Editing a nanobody against the antitoxin RelB

The target is the addiction module antitoxin RelB from the Parcubacteria group.

Target sequence: MEKCKITYHPKVFKIDIPRLKYLAKKILPIIYKKLSFYPETYGLPLRSPLKGYWKLRIGDYRIIYKIVDNEIRIQVIGHRREVYEIVKRRLGLI

Starting nanobody, numbered sequentially: QVQLQESGGGLVQPGGSLRLSCTASESLSNLLSMGWYRQISGKERELVARILLIVNALDYSDSVKGRFTITRDNTKNTVYLQMNSLKRGDTAVYYCNAYYFRGGGLLEIWGQGTQVTVSS

This is the structural model for those sequences.
Amino acid sequence: MEKCKITYHPKVFKIDIPRLKYLAKKILPIIYKKLSFYPETYGLPLRSPLKGYWKLRIGDYRIIYKIVDNEIRIQVIGHRREVYEIVKRRLGLI
Amino acid sequence: QVQLQESGGGLVQPGGSLRLSCTASESLSNLLSMGWYRQISGKERELVARILLIVNALDYSDSVKGRFTITRDNTKNTVYLQMNSLKRGDTAVYYCNAYYFRGGGLLEIWGQGTQVTVSS
Repeated sequence: MEKCKITYHPKVFKIDIPRLKYLAKKILPIIYKKLSFYPETYGLPLRSPLKGYWKLRIGDYRIIYKIVDNEIRIQVIGHRREVYEIVKRRLGLI
Repeated sequence: QVQLQESGGGLVQPGGSLRLSCTASESLSNLLSMGWYRQISGKERELVARILLIVNALDYSDSVKGRFTITRDNTKNTVYLQMNSLKRGDTAVYYCNAYYFRGGGLLEIWGQGTQVTVSS
């Protein structure tokens, strides 16, 4: 099975990953391991108002992504307490 | 305090090749990413190539895809940019860039820059 390409919303690289600080060293490898081959197996589809997006759970963190063909587009990485607020703001829903 | 030492620039004819090196003062396992940006005279710095070291993910600008290759050597704490089929438009100062972990934070650092000139 061919490996999925993982890309980032610009704010994920500029804001979300820096906010993880040292945790990026733990979280990023897990994202790549789980989402490169079986993004629909390890993630859960979201419902309205986020229909069409998926989430991956890593401890207290959530990764919100969209699947487009063989590309996994990471939209947000954040703590479960704030990730849905961040994604709604980033998508312009609030 | 991570330091970056660059080398490999110079003068080359169109169609020629150069290899840039950037050596970190710490193990690459302590860095998030390394890569090159370039500044063409009169323009802002632009990404050329980047490797997200902890997951070995590569990112190239469209203008260099198929001509430039970024690679790593963990034993030398070095990342290389192989530049083939060079064009006059590749003339620029090339800057090594890295993000590294320090304490509880993530810090950005730049090299001094290396001139690459493509001219007949």

All structures and binding outcomes here are computed predictions, with no experiments behind them.

Q: What does V55I do in CDR2, where valine rests against the target's helical Leu28, Pro29 and Tyr32?

A: It is predicted to bind worse, and the model cannot place it reliably. The extra carbon may fit poorly here. The starting sequence remains the working design.

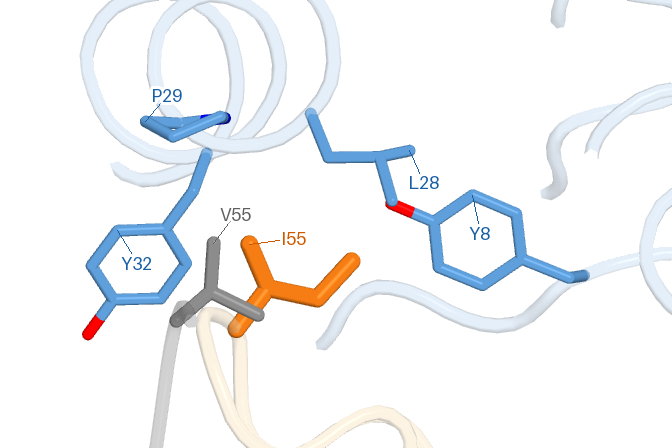
V55I near target Tyr8, Leu28, Pro29 and Tyr32, with the old side chain gray, the new one orange and the target blue. Dashes in these pictures mark polar contacts in a single prediction; a bond that most other predictions lack is treated as absent in the text.

Q: How about L32I+L52N+G104Y? Leu32 in CDR1 grazes target Ile17 and Leu28, Leu52 in CDR2 meets target Tyr8, and Gly104 in CDR3 brushes target Lys21 and Tyr22.

A: This is expected to reduce affinity greatly, and the docking is uncertain. Polar asparagine may suit the aromatic contact poorly, but any of the edits could be responsible.

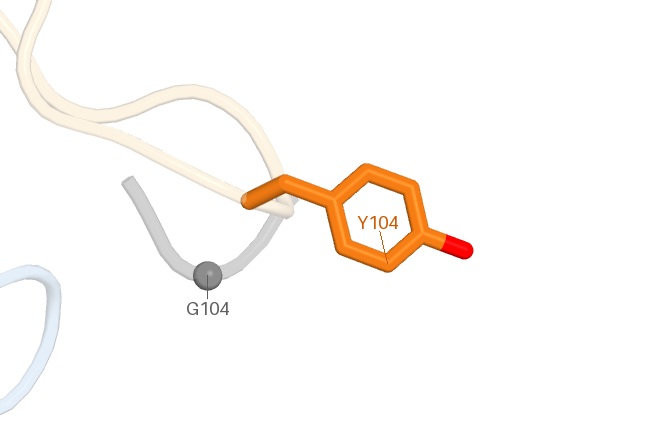
G104Y overlaid on the earlier pose, with no target residue near enough to draw.

Q: What about L32F+R50A+G103M? Leu32 skims target Ile17 and Leu28, Arg50 in CDR2 lies against target Phe13, and Gly103 in CDR3 has no lasting partner.

A: The variant is much less likely to bind, by the model, and finds no dependable position. Alanine probably cannot cover Phe13 as arginine does, though that edit is not isolated.

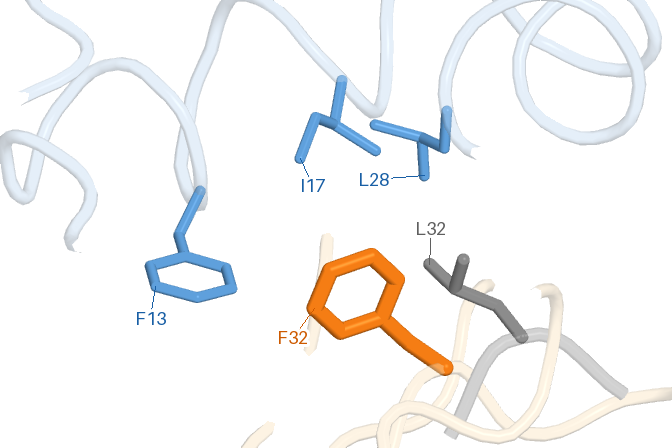
L32F beside target Phe13, Ile17 and Leu28.

Q: What follows from A57Q+G103R+G105D? Ala57 in CDR2 touches target Tyr32, while in CDR3 Gly103 is free and Gly105 only grazes target Lys21.

A: The combination is expected to enhance affinity greatly and becomes the working design. Asp105 forms a salt bridge with Lys21, Gln57 keeps the Tyr32 contact, and Arg103 has no steady partner. The binder's Tyr99 gains a hydrogen bond to the target's Phe13 backbone. Leu32 settles against target Leu28 as Val55 leaves it, and Leu52 reaches target Tyr32. The charge pair is a plausible reason, but the credit belongs to the set.

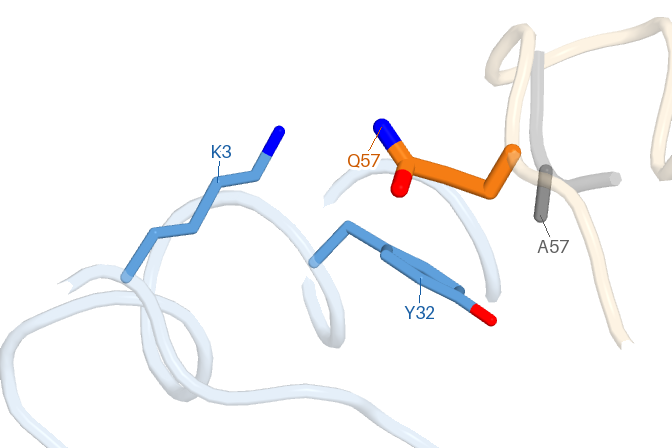
A57Q with target Lys3 and Tyr32.

Q: What happens with S33A in CDR1, where serine sits against target Phe13?

A: It is predicted to be harmful and is dropped. Alanine only grazes Phe13, and the binder's Leu52 loses target Tyr8, Phe13 and Tyr32, although Gln57 gains hydrogen bonds to target Tyr8 and the Ile6 backbone. Serine may help seat the neighbouring loop.

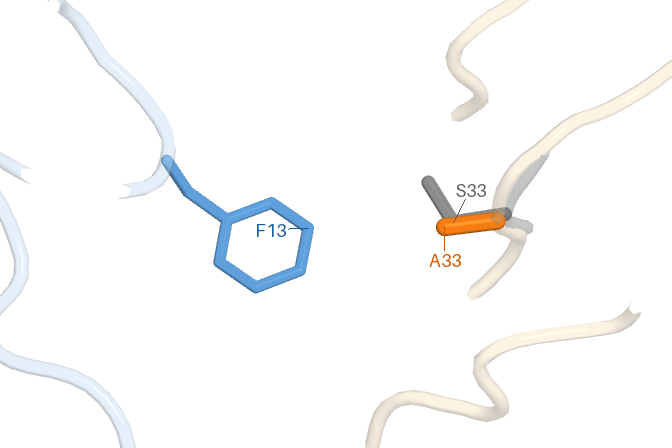
S33A next to target Phe13.

Q: How does V55I fare now, with Val55 touching target Pro29 and Tyr32?

A: It is expected to be a much weaker binder. Isoleucine keeps both contacts and Gln57 gains the same hydrogen bonds as in the previous step, while Leu52 loses target Tyr32. These modest shifts do not explain so large a predicted drop.

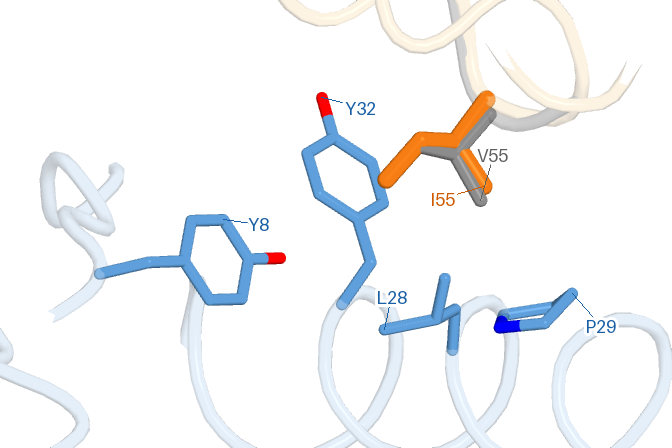
V55I among target Tyr8, Leu28, Pro29 and Tyr32.

Q: And L32W+L52V+V55M? Leu32 contacts target Phe13 and Leu28, Leu52 target Tyr8, Phe13 and Tyr32, and Val55 target Pro29 and Tyr32.

A: The trio is predicted to bind far worse, with no trustworthy placement. All three positions stay hydrophobic, which suggests that size and shape matter too.

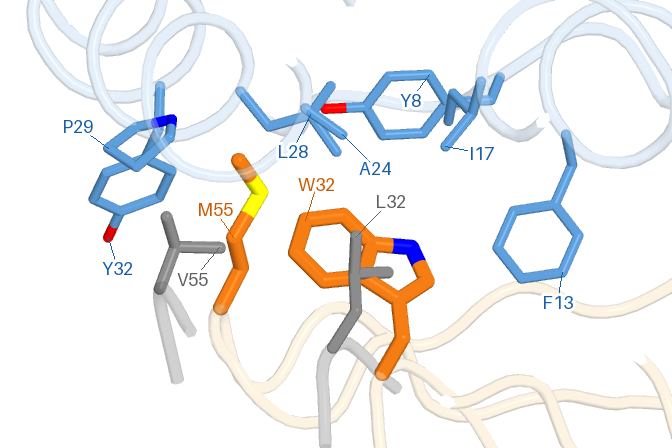
L32W and V55M with target Tyr8, Phe13, Ile17, Leu28, Pro29 and Tyr32.

Q: What does D59E do in CDR2, where aspartate brushes Lys5 and Tyr8 on a target strand?

A: It is predicted to be harmless, with no clear benefit, so Asp59 stays. The longer glutamate touches target Thr7 and hydrogen bonds to the Tyr8 backbone, and Gln57 gains hydrogen bonds too. However, Ser33 loses target Phe13, and Leu52 loses target Tyr8 and Phe13. The gains and losses may cancel.

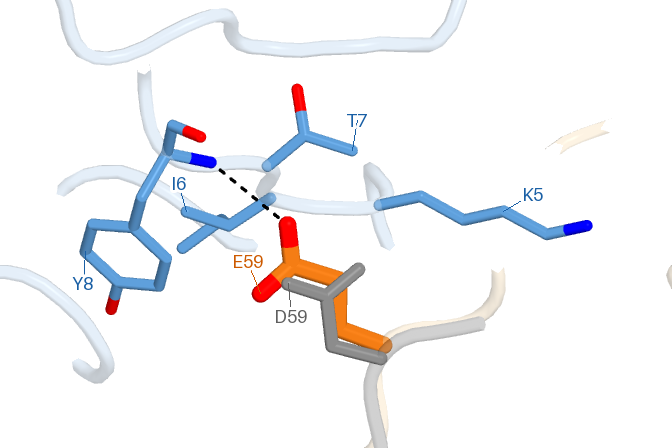
D59E alongside target Lys5, Ile6, Thr7 and Tyr8.

Q: What about L52I+Y99R+L106F? Leu52 meets target Tyr8, Phe13 and Tyr32. In CDR3, Tyr99 touches target Phe13 and Pro18 and hydrogen bonds to the Phe13 backbone, while Leu106 lies against target Ile17 and Lys21.

A: These edits are expected to reduce affinity sharply, leaving the pose in doubt. Arginine at 99 would trade a ring for a positive charge near a lysine-rich surface, which is one possible cause.

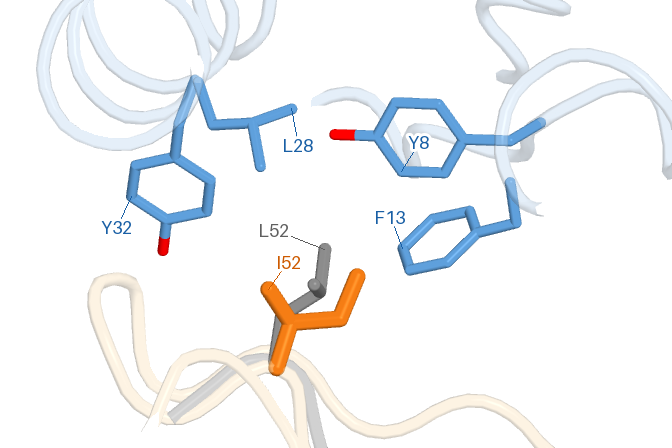
L52I with target Tyr8, Phe13, Leu28 and Tyr32.

Q: How does R50W+Y99V+D105Q turn out? Arg50 contacts target Phe13, Tyr99 holds target Phe13 and Pro18, and Asp105 pairs with target Lys21.

A: By the model, it is far less likely to bind and has no settled orientation. Valine lacks tyrosine's hydroxyl and glutamine cannot form a salt bridge, so several losses may add up.

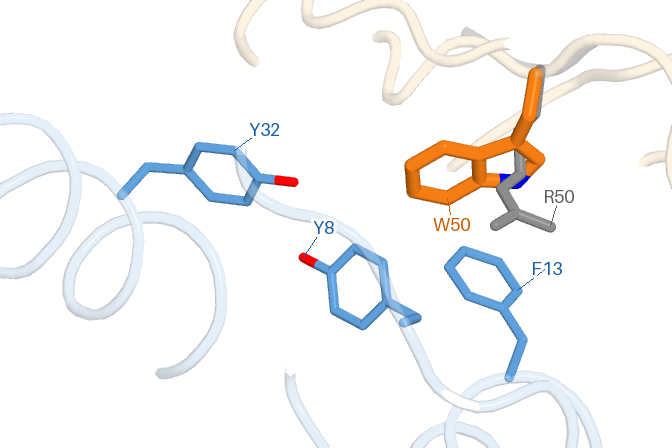
R50W overlaid on the earlier pose, near target Tyr8, Phe13 and Tyr32.

Q: What does L52I do alone, replacing the leucine that touches target Tyr8, Phe13 and Tyr32?

A: It is predicted to bind better and joins the working design. Isoleucine keeps Tyr8 and Phe13 but gives up Tyr32, and Ser33 eases off Phe13. The contacts do not explain the gain, though isoleucine's branching may steady the local backbone. The result also points to Y99R, L106F or both as the trouble in the earlier combination.

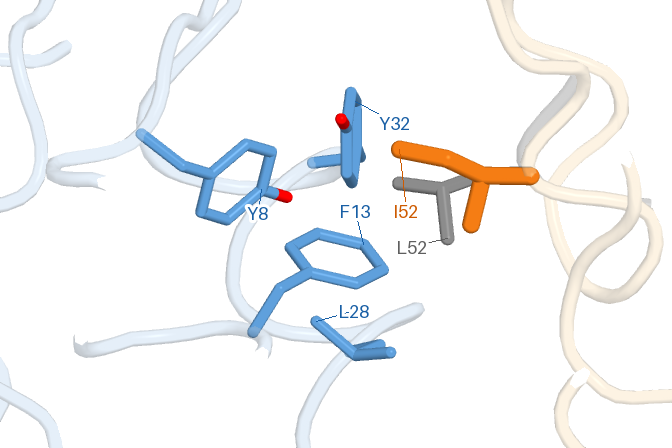
L52I among target Tyr8, Phe13, Leu28 and Tyr32.

Q: What comes of I54L+Q57P+D59F, all in CDR2? Ile54 rests on target Leu28, Gln57 meets target Tyr32, and Asp59 skims target Tyr8.

A: The result is expected to be a far weaker binder, and its docking is unreliable. Proline restricts the backbone and might distort the loop, but the other edits could contribute.

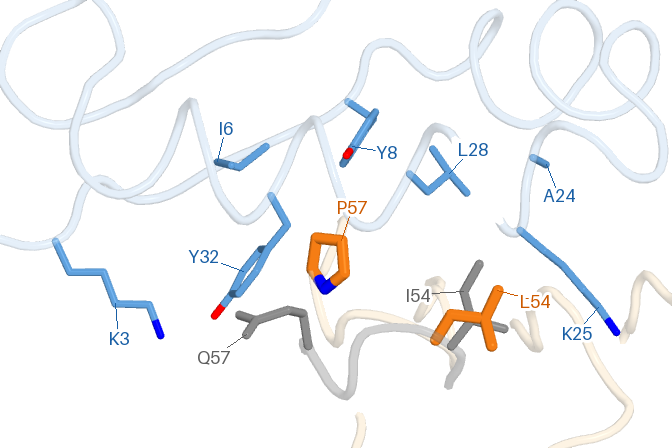
I54L and Q57P with target Lys3, Ile6, Tyr8, Lys25, Leu28 and Tyr32.

Q: And R50Y+F101S+D105A? Arg50 touches target Phe13, Phe101 in CDR3 lies against target Tyr22 and Lys25, and Asp105 pairs with target Lys21.

A: This step is predicted to be very harmful, and no clear binding mode emerges. Losing both the ring at 101 and the charge at 105 probably loosens CDR3, though the change at 50 may matter as well.

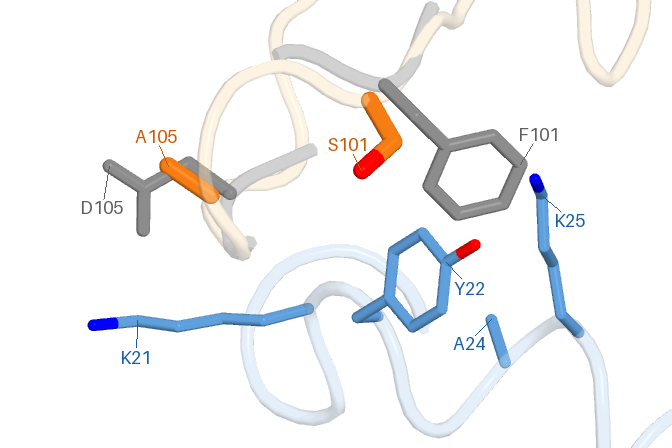
F101S and D105A overlaid on the earlier pose, near target Lys21, Tyr22, Ala24 and Lys25.

Q: What does L32Q do, where leucine leans on target Leu28?

A: It is expected to reduce affinity greatly, and the model cannot place the binder with confidence. Glutamine's polar amide is probably a poor partner for this nonpolar part of the helix.

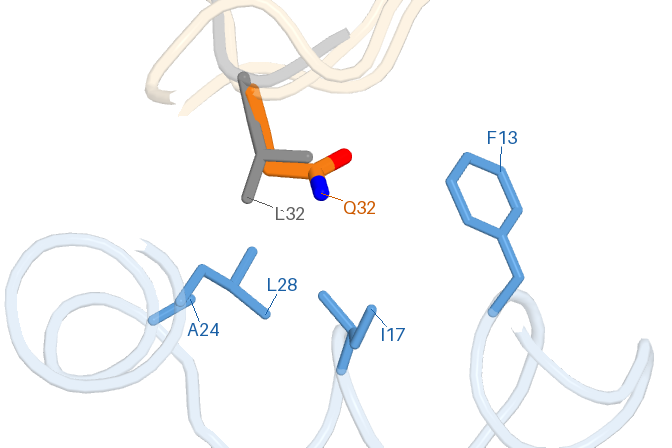
L32Q near target Phe13, Ile17, Ala24 and Leu28.

Q: How about R50I, replacing the arginine against target Phe13?

A: The variant is predicted to bind much worse, with an uncertain pose. Arginine's reach and flat, charged tip can suit an aromatic ring. That could explain this result and fits the earlier combinations containing alanine, tryptophan or tyrosine here.

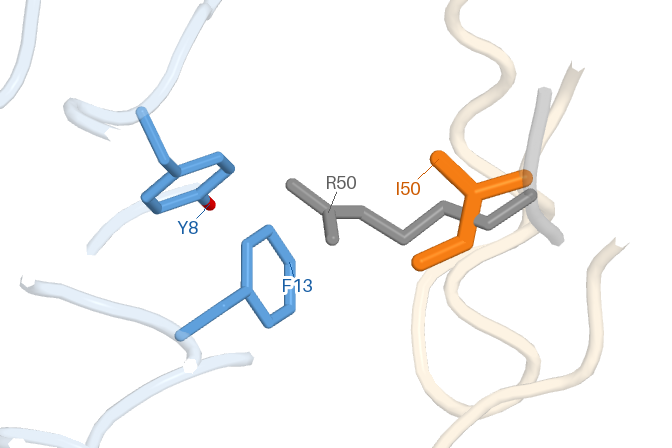
R50I beside target Tyr8 and Phe13.

Q: What happens with L32G, at the binder's Leu32 contact with target Leu28?

A: The model makes it much less likely to bind. Glycine has no steady target contact, and Ile54 newly reaching target Pro29 does not compensate. Together with glutamine, this suggests that position 32 needs nonpolar bulk.

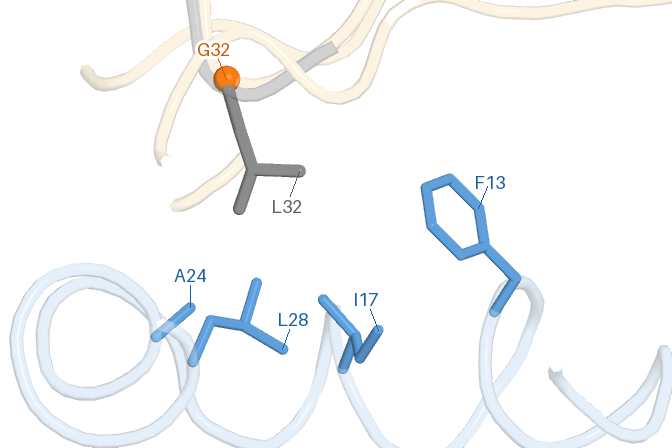
L32G with target Phe13, Ile17, Ala24 and Leu28.

Q: What about V55L, where valine touches target Pro29 and Tyr32?

A: It is expected to leave affinity about the same, so Val55 stays. Leucine keeps both contacts and adds target Leu28, while Gln57 hydrogen bonds to target Tyr8 and the Ile6 backbone. Since isoleucine has the same size, the site seems sensitive to where the side chain branches.

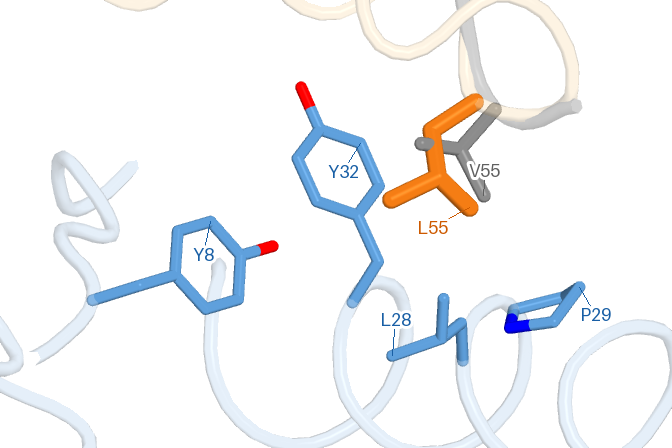
V55L among target Tyr8, Leu28, Pro29 and Tyr32.

Q: What does S33T do, with serine now only brushing target Phe13?

A: It is predicted to be harmful and is set aside. Threonine sits more firmly against Phe13, but Ile54 shifts from target Leu28 to Lys25 and Pro29, and Gly104 loses its backbone hydrogen bond with target Tyr22. As with alanine, a small change here appears to reseat the binder.

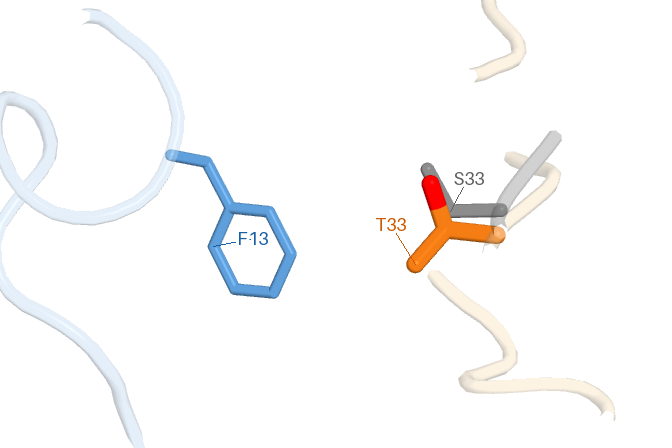
S33T next to target Phe13.

Q: How does G104Y+D105V+L106T fare in CDR3? Gly104 shares a backbone hydrogen bond with target Tyr22, Asp105 pairs with target Lys21, and Leu106 contacts target Ile17 and Lys21.

A: It is expected to be a much weaker binder, with no reliable docking. Losing glycine's flexibility, the negative charge or leucine's nonpolar surface could each contribute.

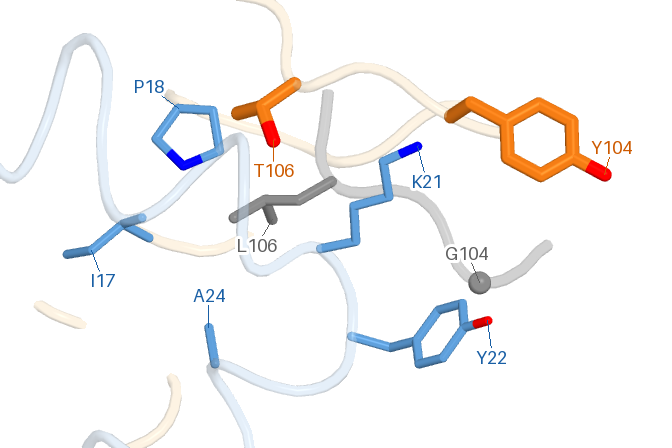
L106T and G104Y near target Ile17, Pro18, Lys21, Tyr22 and Ala24.

The best design overall carries L52I+A57Q+G103R+G105D. It is predicted to bind far better than the start, with a confidently modelled interface, although its framework Lys65 lies close to the like-charged target Lys5.

Final sequence: QVQLQESGGGLVQPGGSLRLSCTASESLSNLLSMGWYRQISGKERELVARIILIVNQLDYSDSVKGRFTITRDNTKNTVYLQMNSLKRGDTAVYYCNAYYFRRGDLLEIWGQGTQVTVSS

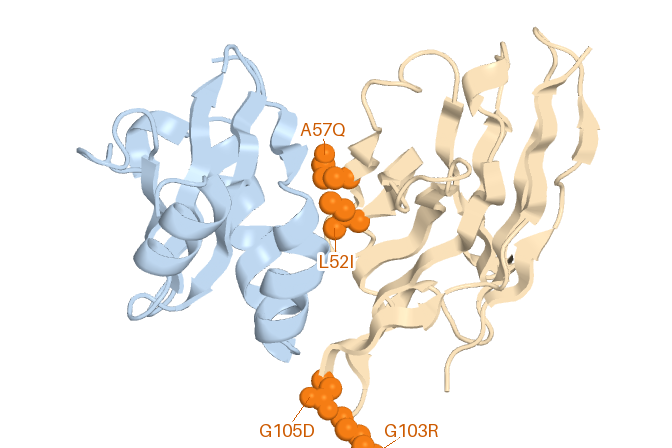
The final complex, with the target pale blue, the binder pale orange and the changed side chains as orange spheres.

The predictions favor a binder that covers this target's aromatic and nonpolar patches with closely fitted side chains. Target Phe13 and Tyr8 suit isoleucine at 52, and Phe13 also takes the long arginine at 50, with a small serine nearby at 33. Target Leu28, Pro29 and Tyr32 suit leucine at 32, isoleucine at 54, valine or leucine at 55, and glutamine at 57.

In CDR3, the favored design has tyrosine at 99 for target Phe13 and Pro18, phenylalanine at 101 for target Tyr22 and Lys25, and glycine at 104 for the Tyr22 backbone. Aspartate at 105 pairs with target Lys21, and leucine at 106 covers target Ile17. These CDR3 preferences, like those at 54 and 57, rest on contacts and combined edits, so they are less certain.

The predictions argue against glutamine or glycine at 32, alanine or threonine at 33, and isoleucine at 50 or 55. They also discourage replacing several contact residues at once, or assuming that an added contact means a better design.